# Side-chain swaps in an antibody Fv against a putative quinol monooxygenase

A helical glutamate, met by both antibody chains at once, marks this site on a putative quinol monooxygenase from Rhodobacterales. Nothing here is measured: all structures and outcomes are computed predictions.

Target: MADPTVRIEGRLICRDRAQADRIAEFLVEHVRLTRAESACLSFEVTRDPADALVFVVSETFVDAAGFAAHKARMVGTVWAEISEGATRDYVVTGLAPADG

Starting Fv: VH: QVQLVQSGAEVKKPGSSVKVSCKASGGIFRFYVISWVRQAPGQGLEWMGRILPIIDTANYAQKFQGRVTITADKSTSTAYMELSSLRSEDTAVYYCAREDEEENYQPIGAVYWGQGTLVTVSS VL: DIQMTQSPSSVSASVGDRVTITCRASQGIDDFLAWYQQTPGKAPKLLIYAASNLQSGVPSRFSGSGSGTDFTLTISSLQPEDFATYYCQQNYKRIYTFGPGTKVDIK

Numbering is sequential along each chain rather than by an antibody scheme. Binder residues are labelled heavy or light, and unlabelled residues, such as that glutamate, Glu81, belong to the target. Each mutant is built on the current lead, initially the starting Fv.

## Heavy F31L

Heavy F31L vs. the current lead: much weaker predicted binding. In CDR-H1, heavy Phe31 lies across Glu25, Phe26 and Glu29, whereas leucine reaches only Phe26. Light Arg94 also loses its salt bridge to Glu81. A broad ring probably covers this helix face better than a branched side chain.

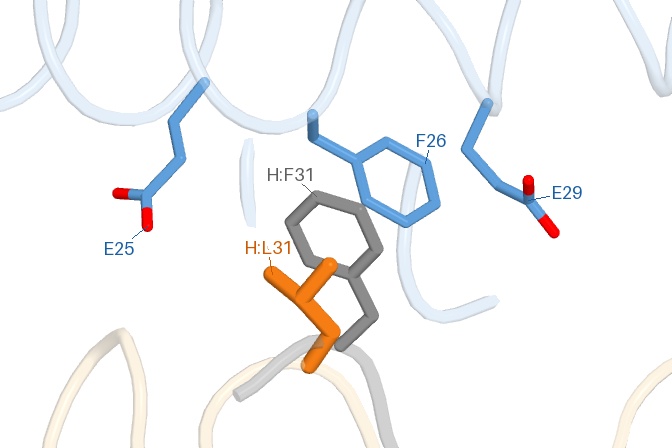
Heavy F31L, with the old side chain gray, the new one orange, and target Glu25, Phe26 and Glu29 blue. Dashes in these pictures mark polar contacts in a single prediction; the text follows the consensus of the predictions, so the two can differ.

## Heavy E103W

Swapping in heavy E103W is expected to leave the Fv a weaker binder. This CDR-H3 glutamate pairs with Arg32, while tryptophan settles against Phe26 and His30. The pose shifts, perhaps to accommodate its bulk, and the loop loses hydrogen bonds to Arg73 and His30.

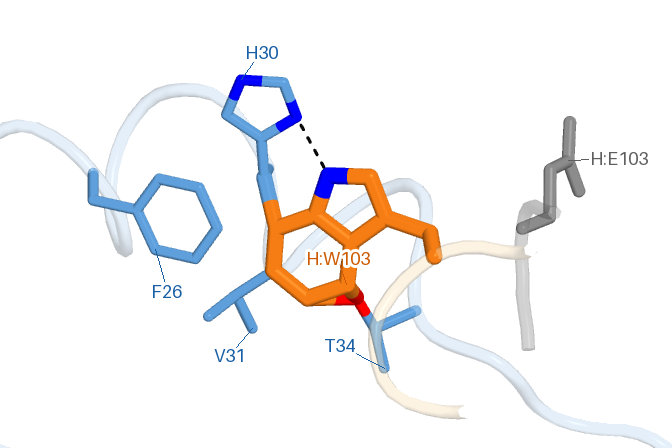
Heavy E103W near target Phe26 and His30, with the old binder overlaid on the new pose.

## Heavy I55L and heavy N104H

The mutant pairing heavy I55L with heavy N104H may well bind less tightly than the current lead, as modelled. In CDR-H2, leucine keeps isoleucine's contacts with Glu81 and Ile82 but misses Arg22. In CDR-H3, asparagine rests on Glu37 and hydrogen-bonds to Arg73 through its backbone, while histidine only grazes them. Either loss could be responsible.

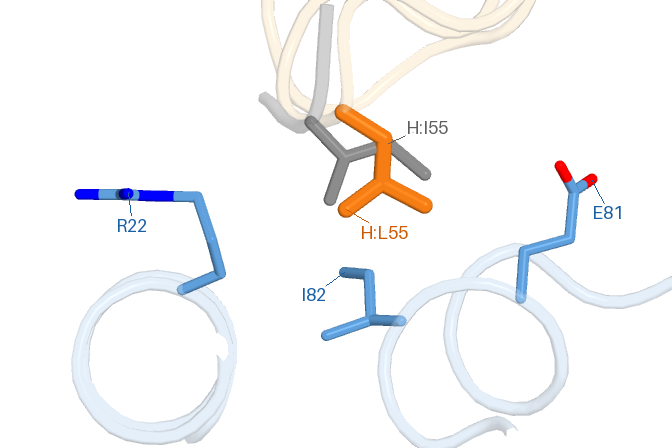
Heavy I55L with target Arg22, Glu81 and Ile82.

## Heavy Y105F

When heavy Y105F enters the current lead, predicted binding is weakened. The CDR-H3 tyrosine hydrogen-bonds to His30 and nestles among Leu33, Arg73, Met74, Thr77 and Trp79. Phenylalanine lacks the hydroxyl for that bond and contacts Phe26, Met74 and Thr77. The polar tip seems to position the ring in this pocket.

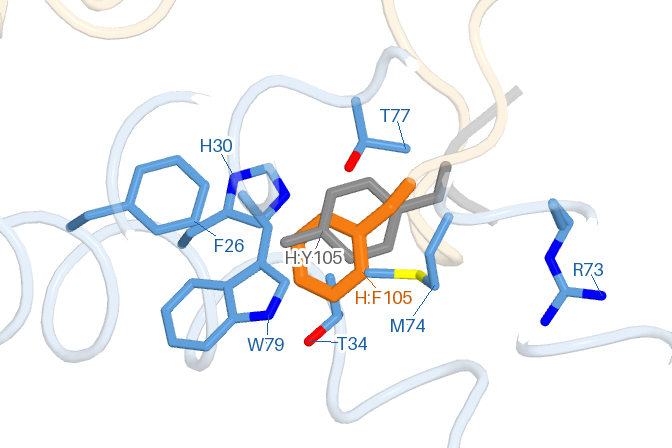
Heavy Y105F with target Phe26, His30, Met74 and Thr77.

## Heavy F31Y and heavy Y105W

Predicted binding after heavy F31Y and heavy Y105W: reduced, tentatively. Heavy Tyr31 stays on Phe26 and Glu29 and adds a hydrogen bond to the Glu25 backbone. Heavy Trp105 lies against Phe26, His30 and Trp79, giving up the His30 hydrogen bond and much of tyrosine's packing. Indole may fit poorly, though neither swap is tested separately.

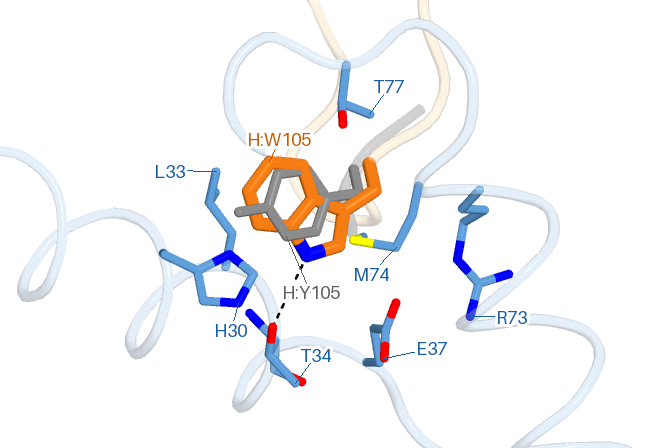
Heavy Y105W with target His30, Leu33, Arg73 and Met74.

## Heavy Y105H and light N91P

With heavy Y105H and light N91P in place, predicted binding rises, and both carry forward. Histidine, still a polar ring, keeps the His30 hydrogen bond and adds one to Thr34, while leaving Thr77 and Trp79. Light position 91, in CDR-L3, has no stable target contact as either residue, although proline could stiffen the loop. The gain cannot be assigned to one swap.

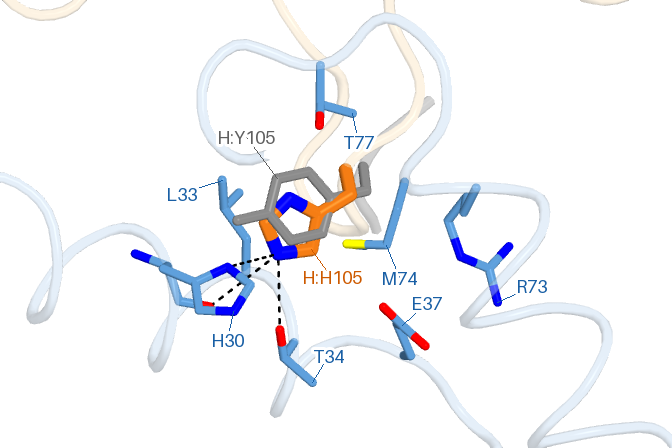
Heavy Y105H with target His30, Leu33, Thr34 and Met74.

## Heavy R50Y

Heavy R50Y vs. the current lead: far weaker, by prediction. Heavy Arg50 in CDR-H2 forms a salt bridge with Glu81. Tyrosine still hydrogen-bonds to that carboxylate, which suggests that a neutral donor is no substitute for positive charge.

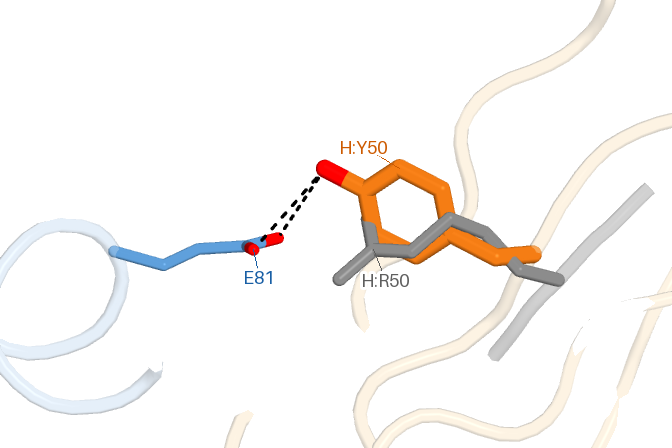
Heavy R50Y beside target Glu81.

## Heavy R50H

Swapping in heavy R50H is predicted to make the Fv a much weaker binder. No reliable bound arrangement emerges, so the new contacts are unknown. Histidine is shorter than arginine and mostly uncharged, and probably cannot sustain the Glu81 salt bridge.

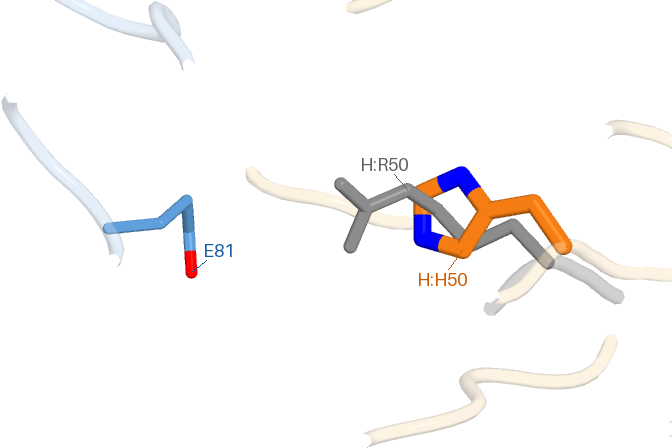
Heavy R50H beside target Glu81.

## Heavy R50H and light F32Y

The mutant with heavy R50H and light F32Y may well bind far less tightly than the current lead, as computed. In the lead, heavy Arg50 pairs with Glu81 and light Phe32 of CDR-L1 rests on Val75. The mutant cannot be placed with confidence, so the added hydroxyl offers no evident rescue of heavy R50H.

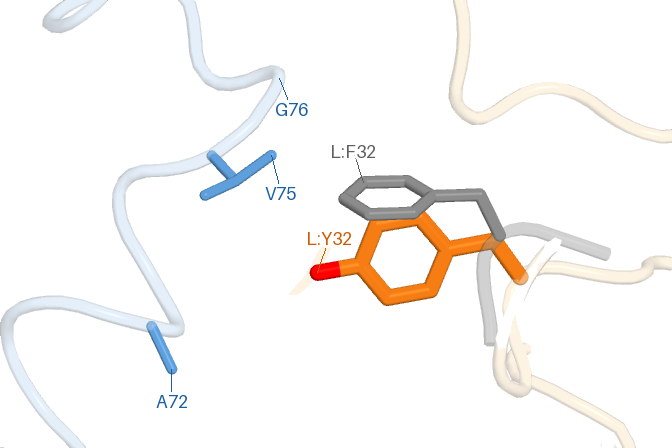
Light F32Y with target Ala72, Val75 and Gly76.

## Heavy R50S and heavy Q106D

When heavy R50S and heavy Q106D are introduced, modelled binding is greatly weakened. Serine removes a positive partner of Glu81, and aspartate replaces a CDR-H3 glutamine that skims Arg73. An acid could in principle pair with Arg73, but the pose is too uncertain to tell.

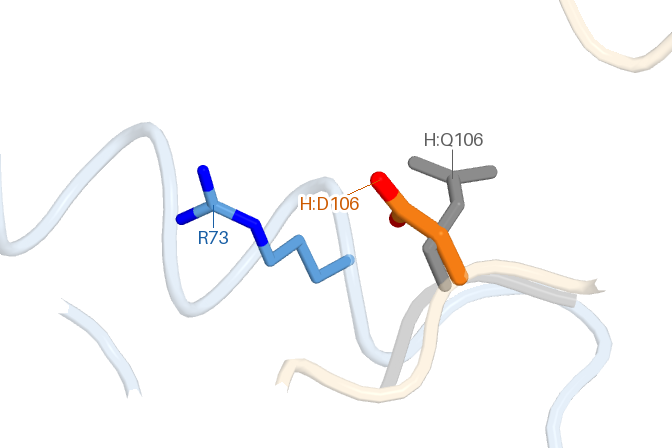
Heavy Q106D beside target Arg73.

## Heavy F31I and light F32Y

Computed binding after heavy F31I and light F32Y: sharply reduced, tentatively. Isoleucine keeps Phe26 and Glu29 but loses Glu25, and light Tyr32 trades packing on Val75 for a hydrogen bond to its backbone. CDR-H3 also loses contacts with Arg73. The result echoes heavy F31L, although either swap may contribute.

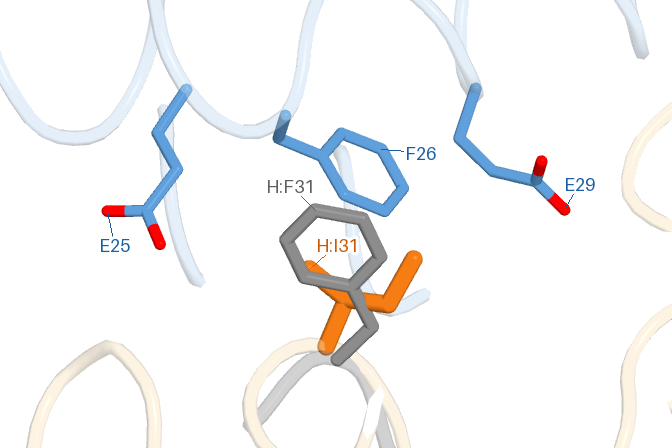
Heavy F31I with target Glu25, Phe26 and Glu29.

## Heavy R50S and heavy L52I

With heavy R50S and heavy L52I in place, predicted binding falls steeply. Serine makes no lasting contact where arginine bridges to Glu81. Nearby in CDR-H2, isoleucine retains leucine's contact with Glu81 but not Val78, and light Arg94 loses its Glu84 salt bridge. Given the other swaps at heavy position 50, the missing arginine is a likely cause.

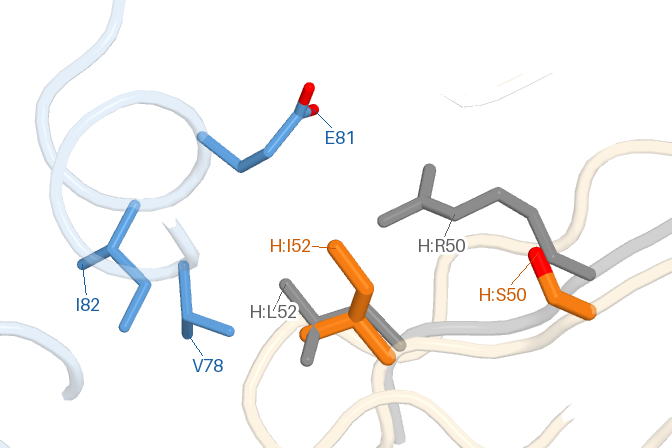
Heavy L52I and heavy R50S with target Val78, Glu81 and Ile82.

## Heavy I54V and light F32L

Heavy I54V with light F32L vs. the current lead: much weaker modelled binding. Valine in CDR-H2 keeps isoleucine's Arg22 contact and adds Ile82. Light Leu32 only brushes Val75, where phenylalanine packs, and heavy Asn104 and heavy His105 lose contacts with Arg73. The light-chain ring may help seat this edge of the interface, but its effect is not isolated.

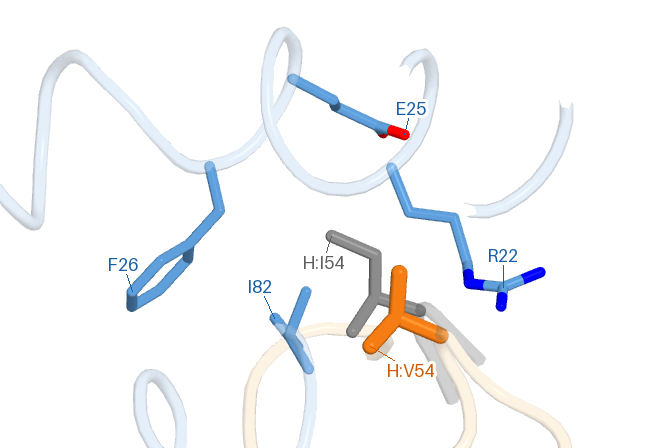
Heavy I54V with target Arg22, Glu25, Phe26 and Ile82.

## Heavy E103I and light D31N

Swapping in heavy E103I and light D31N is expected to leave the Fv a stronger binder, and both join the current lead. Heavy Glu103 by now only grazes Leu33 and Ala36, and isoleucine has no consistent contact. Neither does light position 31 in CDR-L1, before or after. Heavy Pro107 gains Gly76 while heavy His105 loses Arg73, so the contacts do not clearly explain the gain. Removing two negative charges may suit this glutamate-rich site.

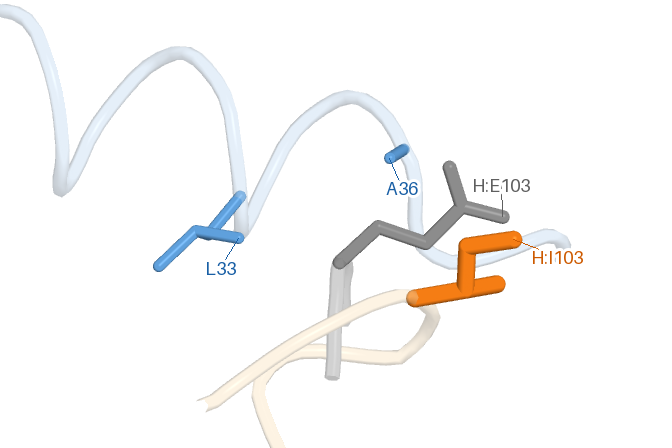
Heavy E103I with target Leu33 and Ala36.

## Heavy H105Y

Taken alone, heavy H105Y may well give tighter predicted binding than the current lead, and it is kept. Tyrosine gives up histidine's hydrogen bond to Thr34 but retains the one to His30, and extends its packing to Thr34 and Thr77. Heavy Tyr32 also gains a hydrogen bond to Glu29. The longer side chain appears to fill the pocket better here. This hints that light N91P accounts for the earlier gain alongside heavy Y105H, though the background now differs.

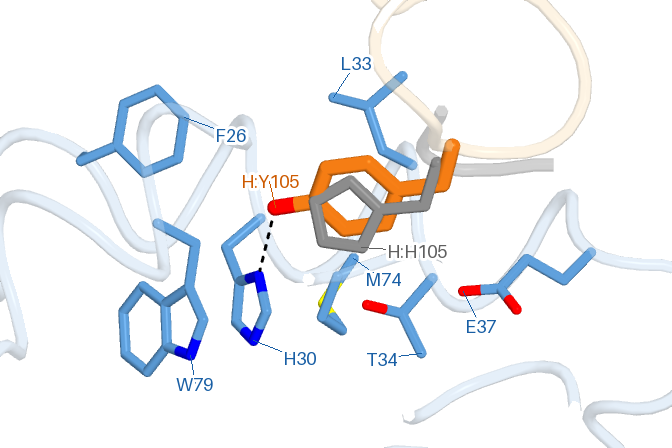
Heavy H105Y with target His30, Leu33, Thr34, Glu37 and Met74.

## Heavy F31L and heavy Y105F

When heavy F31L and heavy Y105F enter the current lead, predicted binding is severely weakened. Leucine this time keeps the ring's partners, Glu25, Phe26 and Glu29. Heavy Phe105 loses the His30 hydrogen bond and moves toward Phe26, Phe43 and Trp79, while CDR-H3 drops its Arg32 salt bridge and Arg73 hydrogen bond. Each swap is also unfavorable alone in the starting Fv, so both probably contribute.

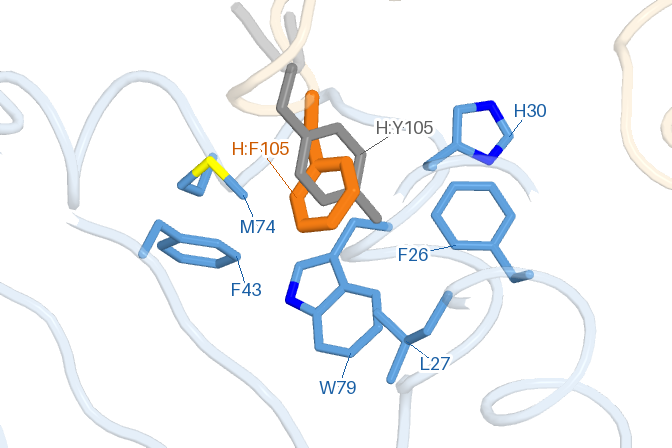
Heavy Y105F near target Phe26, His30, Phe43 and Trp79, with the old binder overlaid on the new pose.

## Heavy N59E and heavy N104D

Modelled binding after heavy N59E and heavy N104D: reduced, tentatively. Aspartate preserves asparagine's contacts with Arg73 and adds a salt bridge to it. In CDR-H2, heavy Glu59 loses asparagine's faint contact with Glu81, and packing on Arg22 and Ile82 rearranges. Extra negative charge near an acidic surface may outweigh the new ion pair.

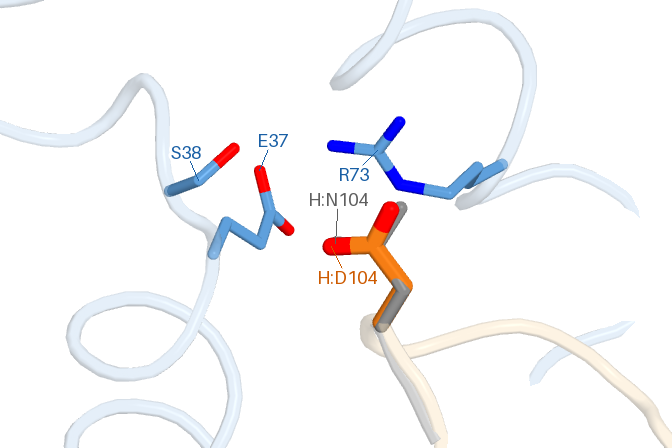
Heavy N104D with target Glu37, Ser38 and Arg73.

## Heavy T57L and heavy Y105L

With heavy T57L and heavy Y105L in place, computed binding falls sharply. Heavy position 57 in CDR-H2 scarcely reaches Glu81 as either residue. Heavy Leu105 gives up tyrosine's His30 hydrogen bond and pocket contacts and merely skims Arg73, while the loop loses its bonds to Arg32 and Arg73. The vacated pocket is the likelier explanation.

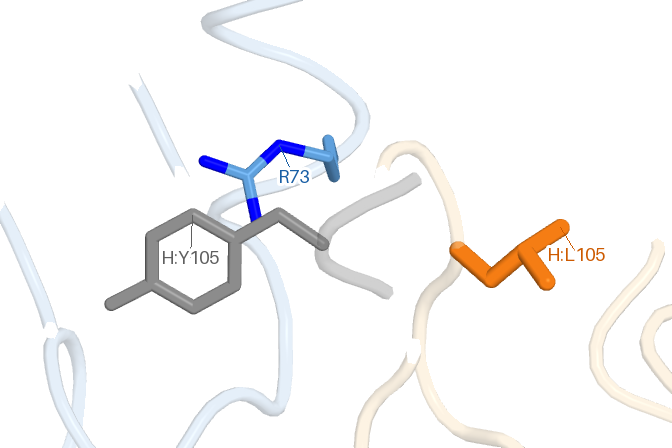
Heavy Y105L near target Arg73, with the old binder overlaid on the new pose.

## What this target wants from a binder

The best design overall carries heavy E103I, light D31N and light N91P, with heavy Tyr105 restored. It is predicted to bind far better than the starting Fv, through a confidently modelled interface.

Final Fv: VH: QVQLVQSGAEVKKPGSSVKVSCKASGGIFRFYVISWVRQAPGQGLEWMGRILPIIDTANYAQKFQGRVTITADKSTSTAYMELSSLRSEDTAVYYCAREDEEINYQPIGAVYWGQGTLVTVSS VL: DIQMTQSPSSVSASVGDRVTITCRASQGIDNFLAWYQQTPGKAPKLLIYAASNLQSGVPSRFSGSGSGTDFTLTISSLQPEDFATYYCQQPYKRIYTFGPGTKVDIK

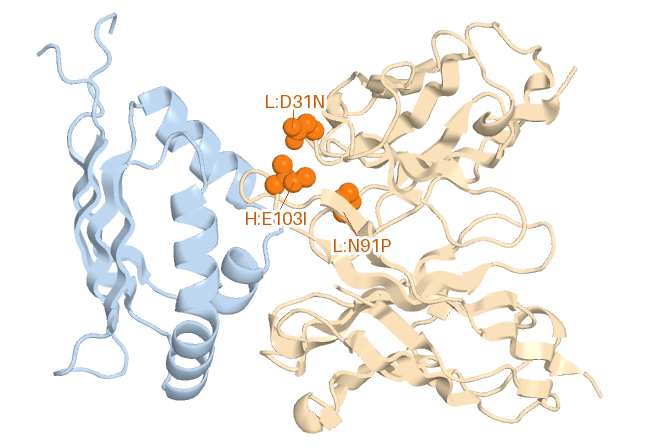
The final complex, with the target pale blue, the binder pale orange and side chains that differ from the start as orange spheres.

The predictions favor arginine at heavy position 50 opposite Glu81, a flat aromatic ring at heavy position 31 across Glu25, Phe26 and Glu29, and a ring at heavy position 105 that hydrogen-bonds to His30, preferably tyrosine in the final background. Around these, light Arg94 pairs with Glu81 and Glu84, light Phe32 covers Val75, and aliphatic CDR-H2 side chains meet Arg22, Val78 and Ile82.

They disfavor replacing heavy Arg50, exchanging the interface rings for branched side chains, and placing tryptophan at heavy position 103. Less certainly, they favor fewer acids around the rim. A new hydrogen bond or salt bridge is not enough when established contacts are lost along the way.